Designing a minibinder for LptC

The target is bacterial LptC, a periplasmic component of the transporter that exports lipopolysaccharide. The site lies near its C-terminal end, where strands and loops offer exposed backbone, hydrophobic side chains and several charges.

Target sequence: MLLISGCQNTETKKAGKTRDGLPDAESWNATITLTNKGSKRAVIKSGHLEKYQQRQYILLDQNVDADFFNNEEIYTSNLKSDIAEIDEAKDFLVAMGNVVVVSDSGVTLYTDTLSWDNVDEKVFTDDSVIFITEESDTLYGIGFKSDIELNNWEIMQPTGVFSRGNK

Starting binder, 75 residues: NKEKLILVLKDNKLPLYDTATNEYKEYNISKDDIEGRREALEAASEALKEIGRYEFGGDPLDPDNWIIRPKPKSQ

All structures and outcomes here are computed predictions of the interface, and none has been measured.

In the starting model, the binder's first strand pairs with the target backbone at Gly160, Phe162 and Arg164, while binder Trp66 and Ile68 pair with target Gln157 and Ile155. A binder helix lies against target Phe162, and binder Tyr54 reaches target Thr133, Asp137 and Trp153. Each trial swaps binder residues in the best design so far, called the reference, and is compared with it.

Trial 1. With p.Asn65Asp and p.Ile67Phe, computed binding goes up. In the binder's fifth strand, Ile67 touches target Glu154, Ile155 and Met156; the phenylalanine keeps Glu154 and Met156. Loop residue 65, previously without a lasting contact, now grazes Met156. Elsewhere, binder Tyr54 gains a hydrogen bond to target Glu135, and binder Asp64 meets target Gln157. A flat ring may suit the long side chains of Glu154 and Met156, but neither swap can take the credit alone. Both are carried into the new reference.

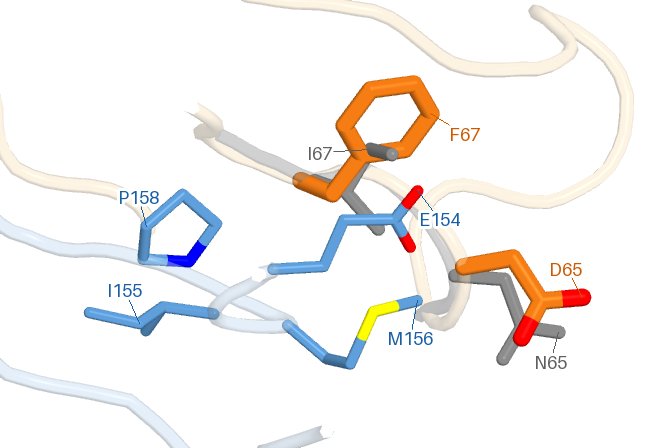
Binder swaps p.Ile67Phe and p.Asn65Asp, with old side chains in gray, new ones in orange and target Glu154, Ile155, Met156 and Pro158 in blue. Dashes in these pictures mark polar contacts in a single prediction; some don't hold up in repeat predictions, and the text doesn't count them.

Trial 2. The pair p.Asp18Gln and p.Leu48Gln ranks far worse. In the reference, Asp18 of the second strand forms a salt bridge with target Arg164, and helix residue Leu48 rests against target Phe162. The variant cannot be placed reliably on the target, so its contacts are unknown. Losing a charge partner and putting a polar amide beside an aromatic ring are both plausible costs.

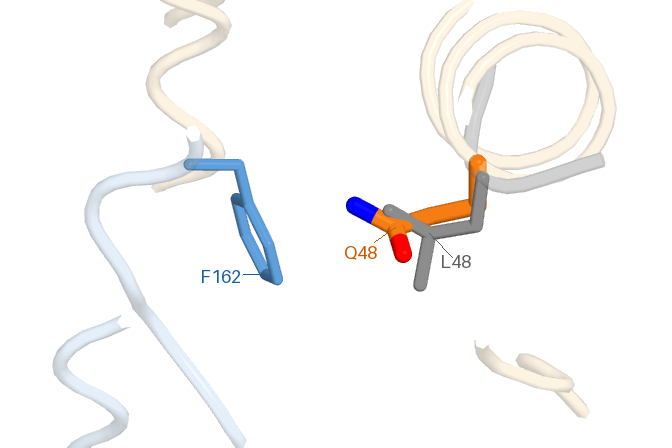
Binder swap p.Leu48Gln beside target Phe162.

Trial 3. Combining p.Asp18Leu with p.Phe56Leu is expected to hurt. Leu18 cannot form the salt bridge and only brushes target Arg164, although binder Glu3 picks up that charge. In the fourth strand, Leu56 hardly reaches target Pro158, which the phenylalanine covers. Binder Ile6, Leu9 and Tyr54 also lose interactions. Aromatic rings stack well against proline, so the smaller leucine may be a poor substitute.

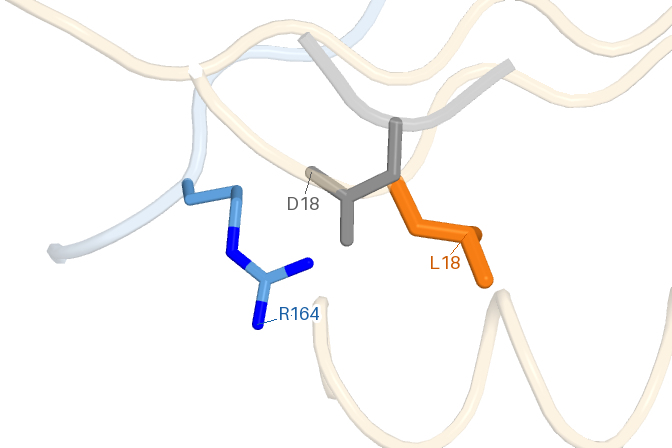
Binder swap p.Asp18Leu beside target Arg164.

Trial 4. Computed binding goes down with p.Leu9Phe and p.Ile51Met. Leu9, in the first strand, touches target Gln157 and Pro158. Phenylalanine retains the Pro158 contact and a hydrogen bond to Thr159, but gives up Gln157 and the backbone pairing with Pro158. In the helix, Met51 keeps target Phe162 while losing Ile51's contact with Arg164. Both positions remain hydrophobic, which suggests that shape matters as well.

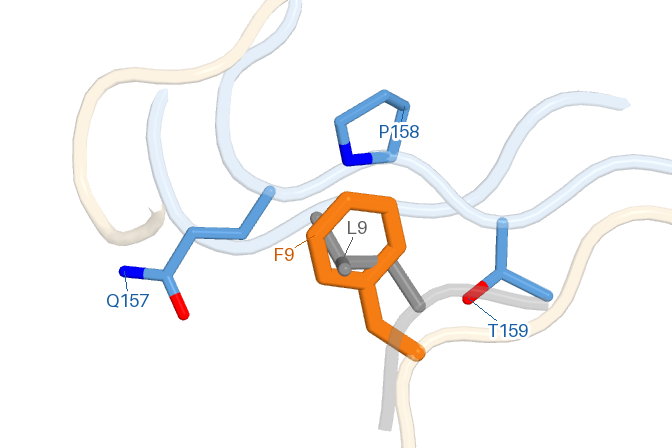
Binder swap p.Leu9Phe with target Gln157, Pro158 and Thr159.

Trial 5. The design carrying p.Arg53Met and p.Arg69His ranks worse. Loop residue Arg53 makes a salt bridge to target Asp137 and a hydrogen bond to the backbone of Ser163; methionine preserves only its contact with Glu135. In the fifth strand, His69 still touches target Glu154 but lacks the arginine's salt bridge. These acidic target residues appear to favor long, positively charged partners.

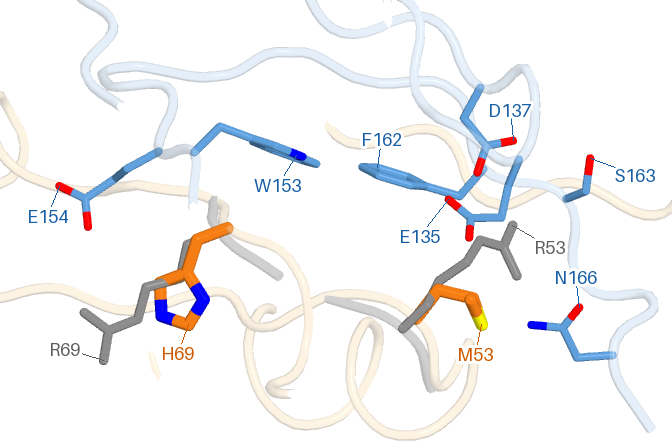
Binder swaps p.Arg53Met and p.Arg69His among target Glu135, Asp137, Trp153, Glu154, Phe162, Ser163 and Asn166.

Trial 6. Introducing p.Leu7Asn and p.Asp64Thr sends computed binding sharply down. Loop residue 64 touches target Gln157 either way. Asn7, however, loses the backbone bond to target Gly160 and merely skims Val161. Binder Glu3 and Leu5 lose their backbone pairing too, though Glu3 gains a salt bridge to target Arg164. Asparagine is a poor strand former, and a polar side chain here may unsettle the whole edge.

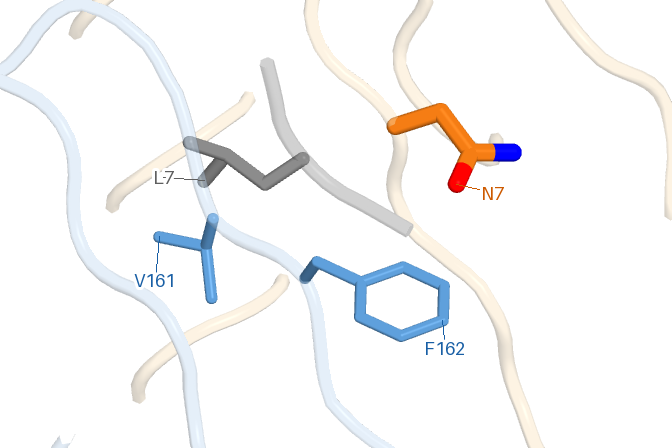
Binder swap p.Leu7Asn near target Val161 and Phe162, with the old binder laid onto the new pose.

Trial 7. With p.Leu7Met and p.Ile51Phe, the ranking is essentially unchanged. Met7 preserves the bond to target Gly160 and reaches Phe162. Phe51 adds target Ser163 to the isoleucine's contacts with Phe162 and Arg164. Meanwhile, binder Tyr54 gains target Leu139 but loses its hydrogen bonds to Thr133 and Glu135. The gains and losses may cancel, and the reference stays.

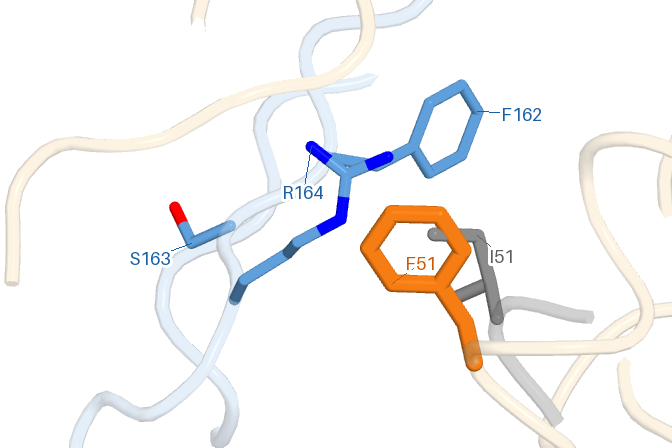
Binder swap p.Ile51Phe with target Phe162, Ser163 and Arg164.

Trial 8. Together, p.Leu5Gln and p.Val8Ala are expected to hurt badly. Both lie in the first strand. Leu5 pairs with the backbone of target Phe162 and nestles against that residue, whereas glutamine makes only glancing contact. Ala8 no longer holds the valine's contact with target Thr159. Hydrogen bonds from binder Glu3 and Leu9 also disappear, suggesting that these hydrophobic side chains help keep the strand seated.

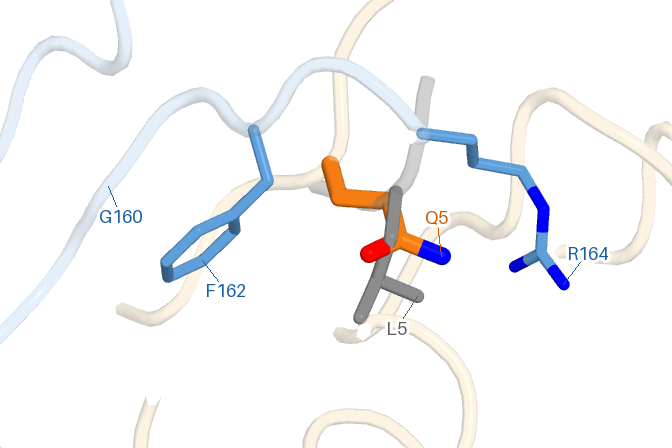
Binder swap p.Leu5Gln with target Gly160, Phe162 and Arg164.

Trial 9. The swaps p.Leu5Asn and p.Leu9Phe rank far below the reference. Asn5 retains the backbone bond to target Phe162 and adds a hydrogen bond to Arg164, but the leucine's hydrophobic contact is gone. Phe9 lies against target Pro158 and Thr159, having lost its hydrogen bonds to both and its contact with Gln157. The new polar bond evidently does not make up for the combined losses.

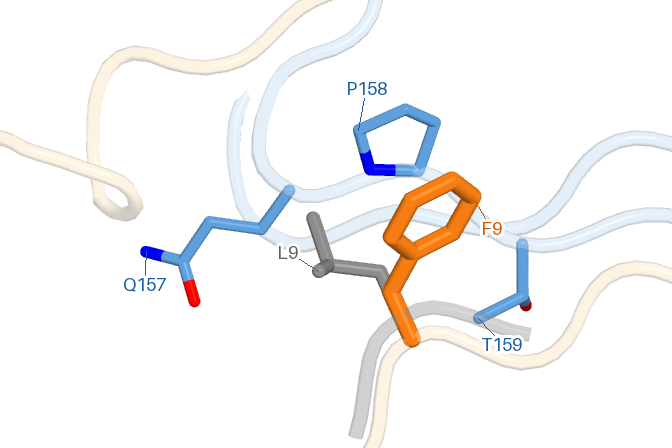
Binder swap p.Leu9Phe beside target Gln157, Pro158 and Thr159.

Trial 10. Computed binding drops steeply with p.Lys4Glu and p.Ile68His. In the reference, first-strand Lys4 leans on target Val161, while fifth-strand Ile68 sits among target Leu139, Trp153, Pro158 and Phe162. The variant yields no trustworthy binding arrangement. A polar imidazole probably suits that hydrophobic pocket poorly, although the charge reversal at position 4 may contribute.

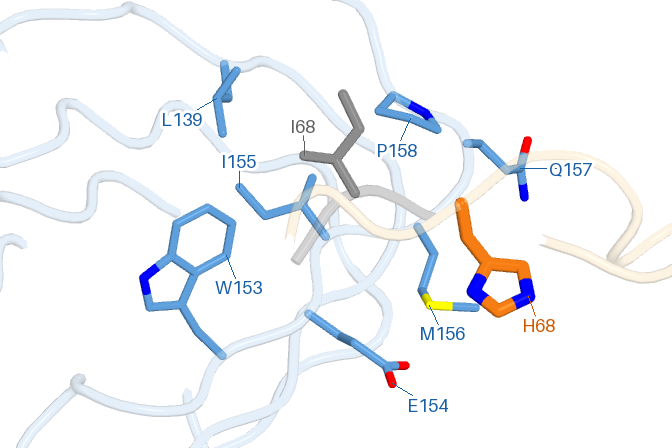
Binder swap p.Ile68His, laid onto the earlier design's pose, with target Leu139 and the stretch from Trp153 to Pro158.

Trial 11. The pair p.Asn1Ser and p.Pro15Arg is expected to help. Neither the N-terminal residue nor position 15, in the second strand, keeps in touch with the target before or after, so the contacts do not explain the gain. Removing a proline from a strand could steady the binder's fold, but that is conjecture. Both swaps join the reference.

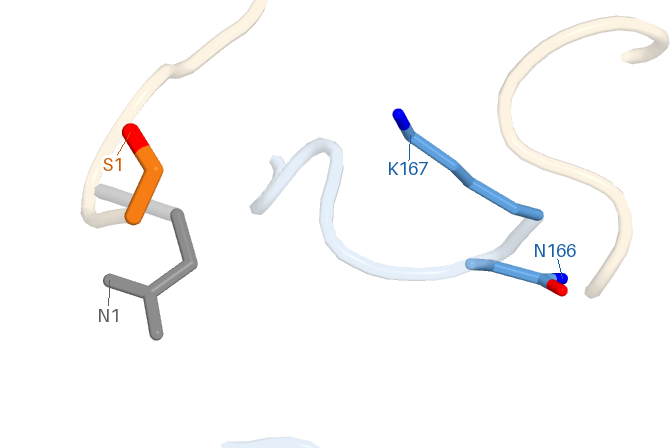
Binder swap p.Asn1Ser with target Asn166 and Lys167.

Trial 12. Making p.Lys4Tyr and p.Phe67Tyr leaves computed binding about level. Tyr4 extends the lysine's contact with target Val161 to Phe162 and Ser163. Tyr67 touches target Glu154 and Met156, as phenylalanine does. A wider footprint does not necessarily improve the prediction, and the reference is retained.

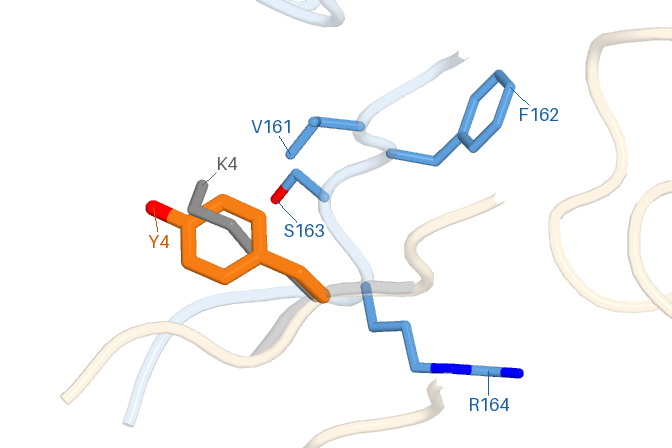
Binder swap p.Lys4Tyr with target Val161, Phe162, Ser163 and Arg164.

Trial 13. A variant with p.Leu48Phe and p.Ile68Lys ranks much worse. Its position on the target is too uncertain to read contacts from. Lysine would bring a charge into the pocket of target Leu139, Trp153 and Pro158 that isoleucine fills, and a ring at position 48 might crowd target Phe162. As in trials 2 and 10, changes at these positions accompany a large loss, though neither is tested alone.

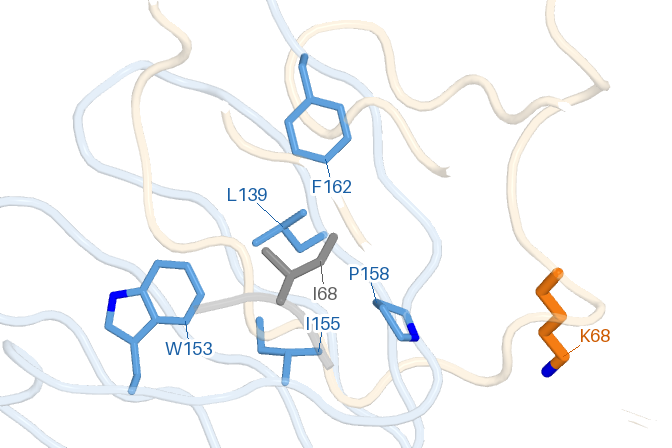
Binder swap p.Ile68Lys, laid onto the earlier design's pose, with target Leu139, Trp153, Ile155, Pro158 and Phe162.

Trial 14. With p.Leu7Gln and p.Asp65Ile, computed binding falls a long way. The binder shifts, and Gln7 trades the backbone bond to target Gly160 for a faint contact with Tyr140. Ile65 loses the aspartate's light touch on target Met156. Binder Glu3, Lys4 and Leu5 lose their holds, despite a new salt bridge between binder Lys73 and target Glu134. As in trial 6, an amide at position 7 coincides with lost strand pairing.

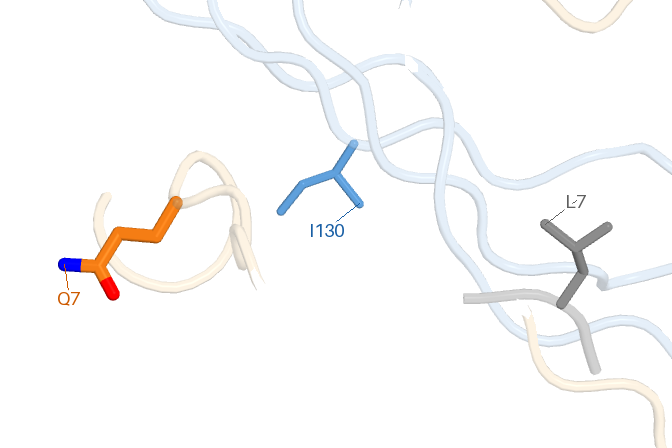
Binder swap p.Leu7Gln with target Ile130, the old binder laid onto the new pose.

Trial 15. The combination of p.Leu5Glu and p.Phe67Trp is expected to hurt. Glu5 keeps the backbone bond to target Phe162 without the leucine's side-chain contact, and Trp67 keeps target Glu154 but loses Met156. Binder Trp66 gains contact with target Gln157 and Pro158 as Leu9 lets go of them. Every polar replacement tried for Leu5 weakens its contact with Phe162, a likely common cost.

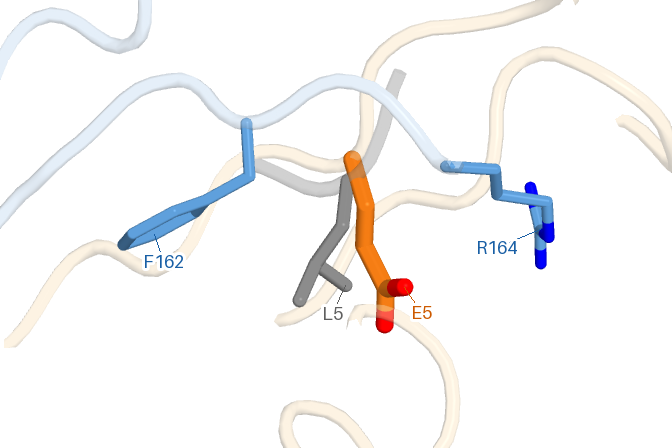
Binder swap p.Leu5Glu with target Phe162 and Arg164.

Trial 16. Swapping in p.Leu7Tyr and p.Asp18Glu gives a design that ranks worse. Glu18 preserves the salt bridge to target Arg164. Tyr7 maintains the bond to target Gly160 and spreads over Pro158, Thr159 and Phe162. However, binder Phe56 loses target Pro158, Ile68 loses Leu139, and Tyr54 loses its bond to Glu135. The large ring may displace its neighbors.

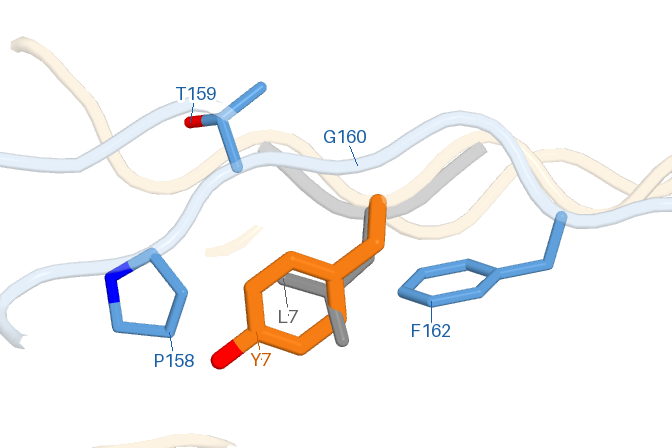
Binder swap p.Leu7Tyr with target Pro158, Thr159, Gly160 and Phe162.

The best design is the reference from trial 11, carrying p.Asn1Ser, p.Pro15Arg, p.Asn65Asp and p.Ile67Phe. It ranks far better than the start, and its interface is predicted with confidence.

Final sequence: SKEKLILVLKDNKLRLYDTATNEYKEYNISKDDIEGRREALEAASEALKEIGRYEFGGDPLDPDDWFIRPKPKSQ

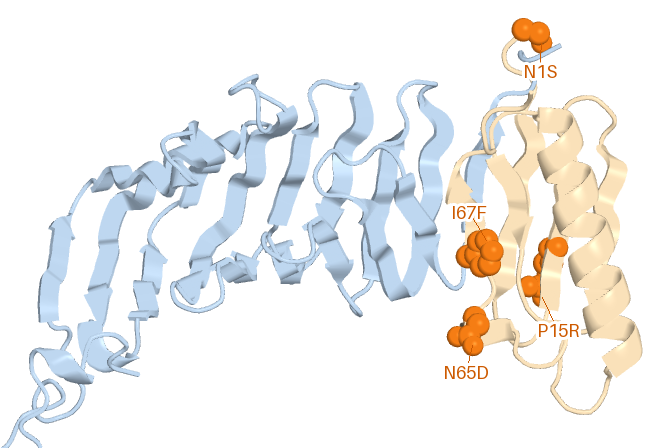
The final complex, with the target in pale blue, the binder in pale orange and side chains that differ from the start as orange spheres.

Because the swaps come in pairs, preferences at single positions remain inferences. The predictions favor a binder that pairs with the target backbone through residues 3, 5 and 7, and again through 66 and 68. They favor hydrophobic side chains of moderate size: Leu5, Leu48 and Ile51 against target Phe162, leucine or perhaps methionine at 7, Leu9 beside target Pro158, and Ile68 in the pocket by target Leu139 and Trp153. Rings suit binder position 56, over Pro158, and position 67, where phenylalanine or tyrosine meets Glu154 and Met156.

Around this core, the models favor keeping binder Tyr54's hydrogen bonds, Asp18 opposite target Arg164, and Arg53 and Arg69 opposite target Asp137 and Glu154. They disfavor removing those salt bridges, putting bulky rings at 7 or 9 and, above all, placing polar or charged side chains at binder positions 5, 7, 48 and 68.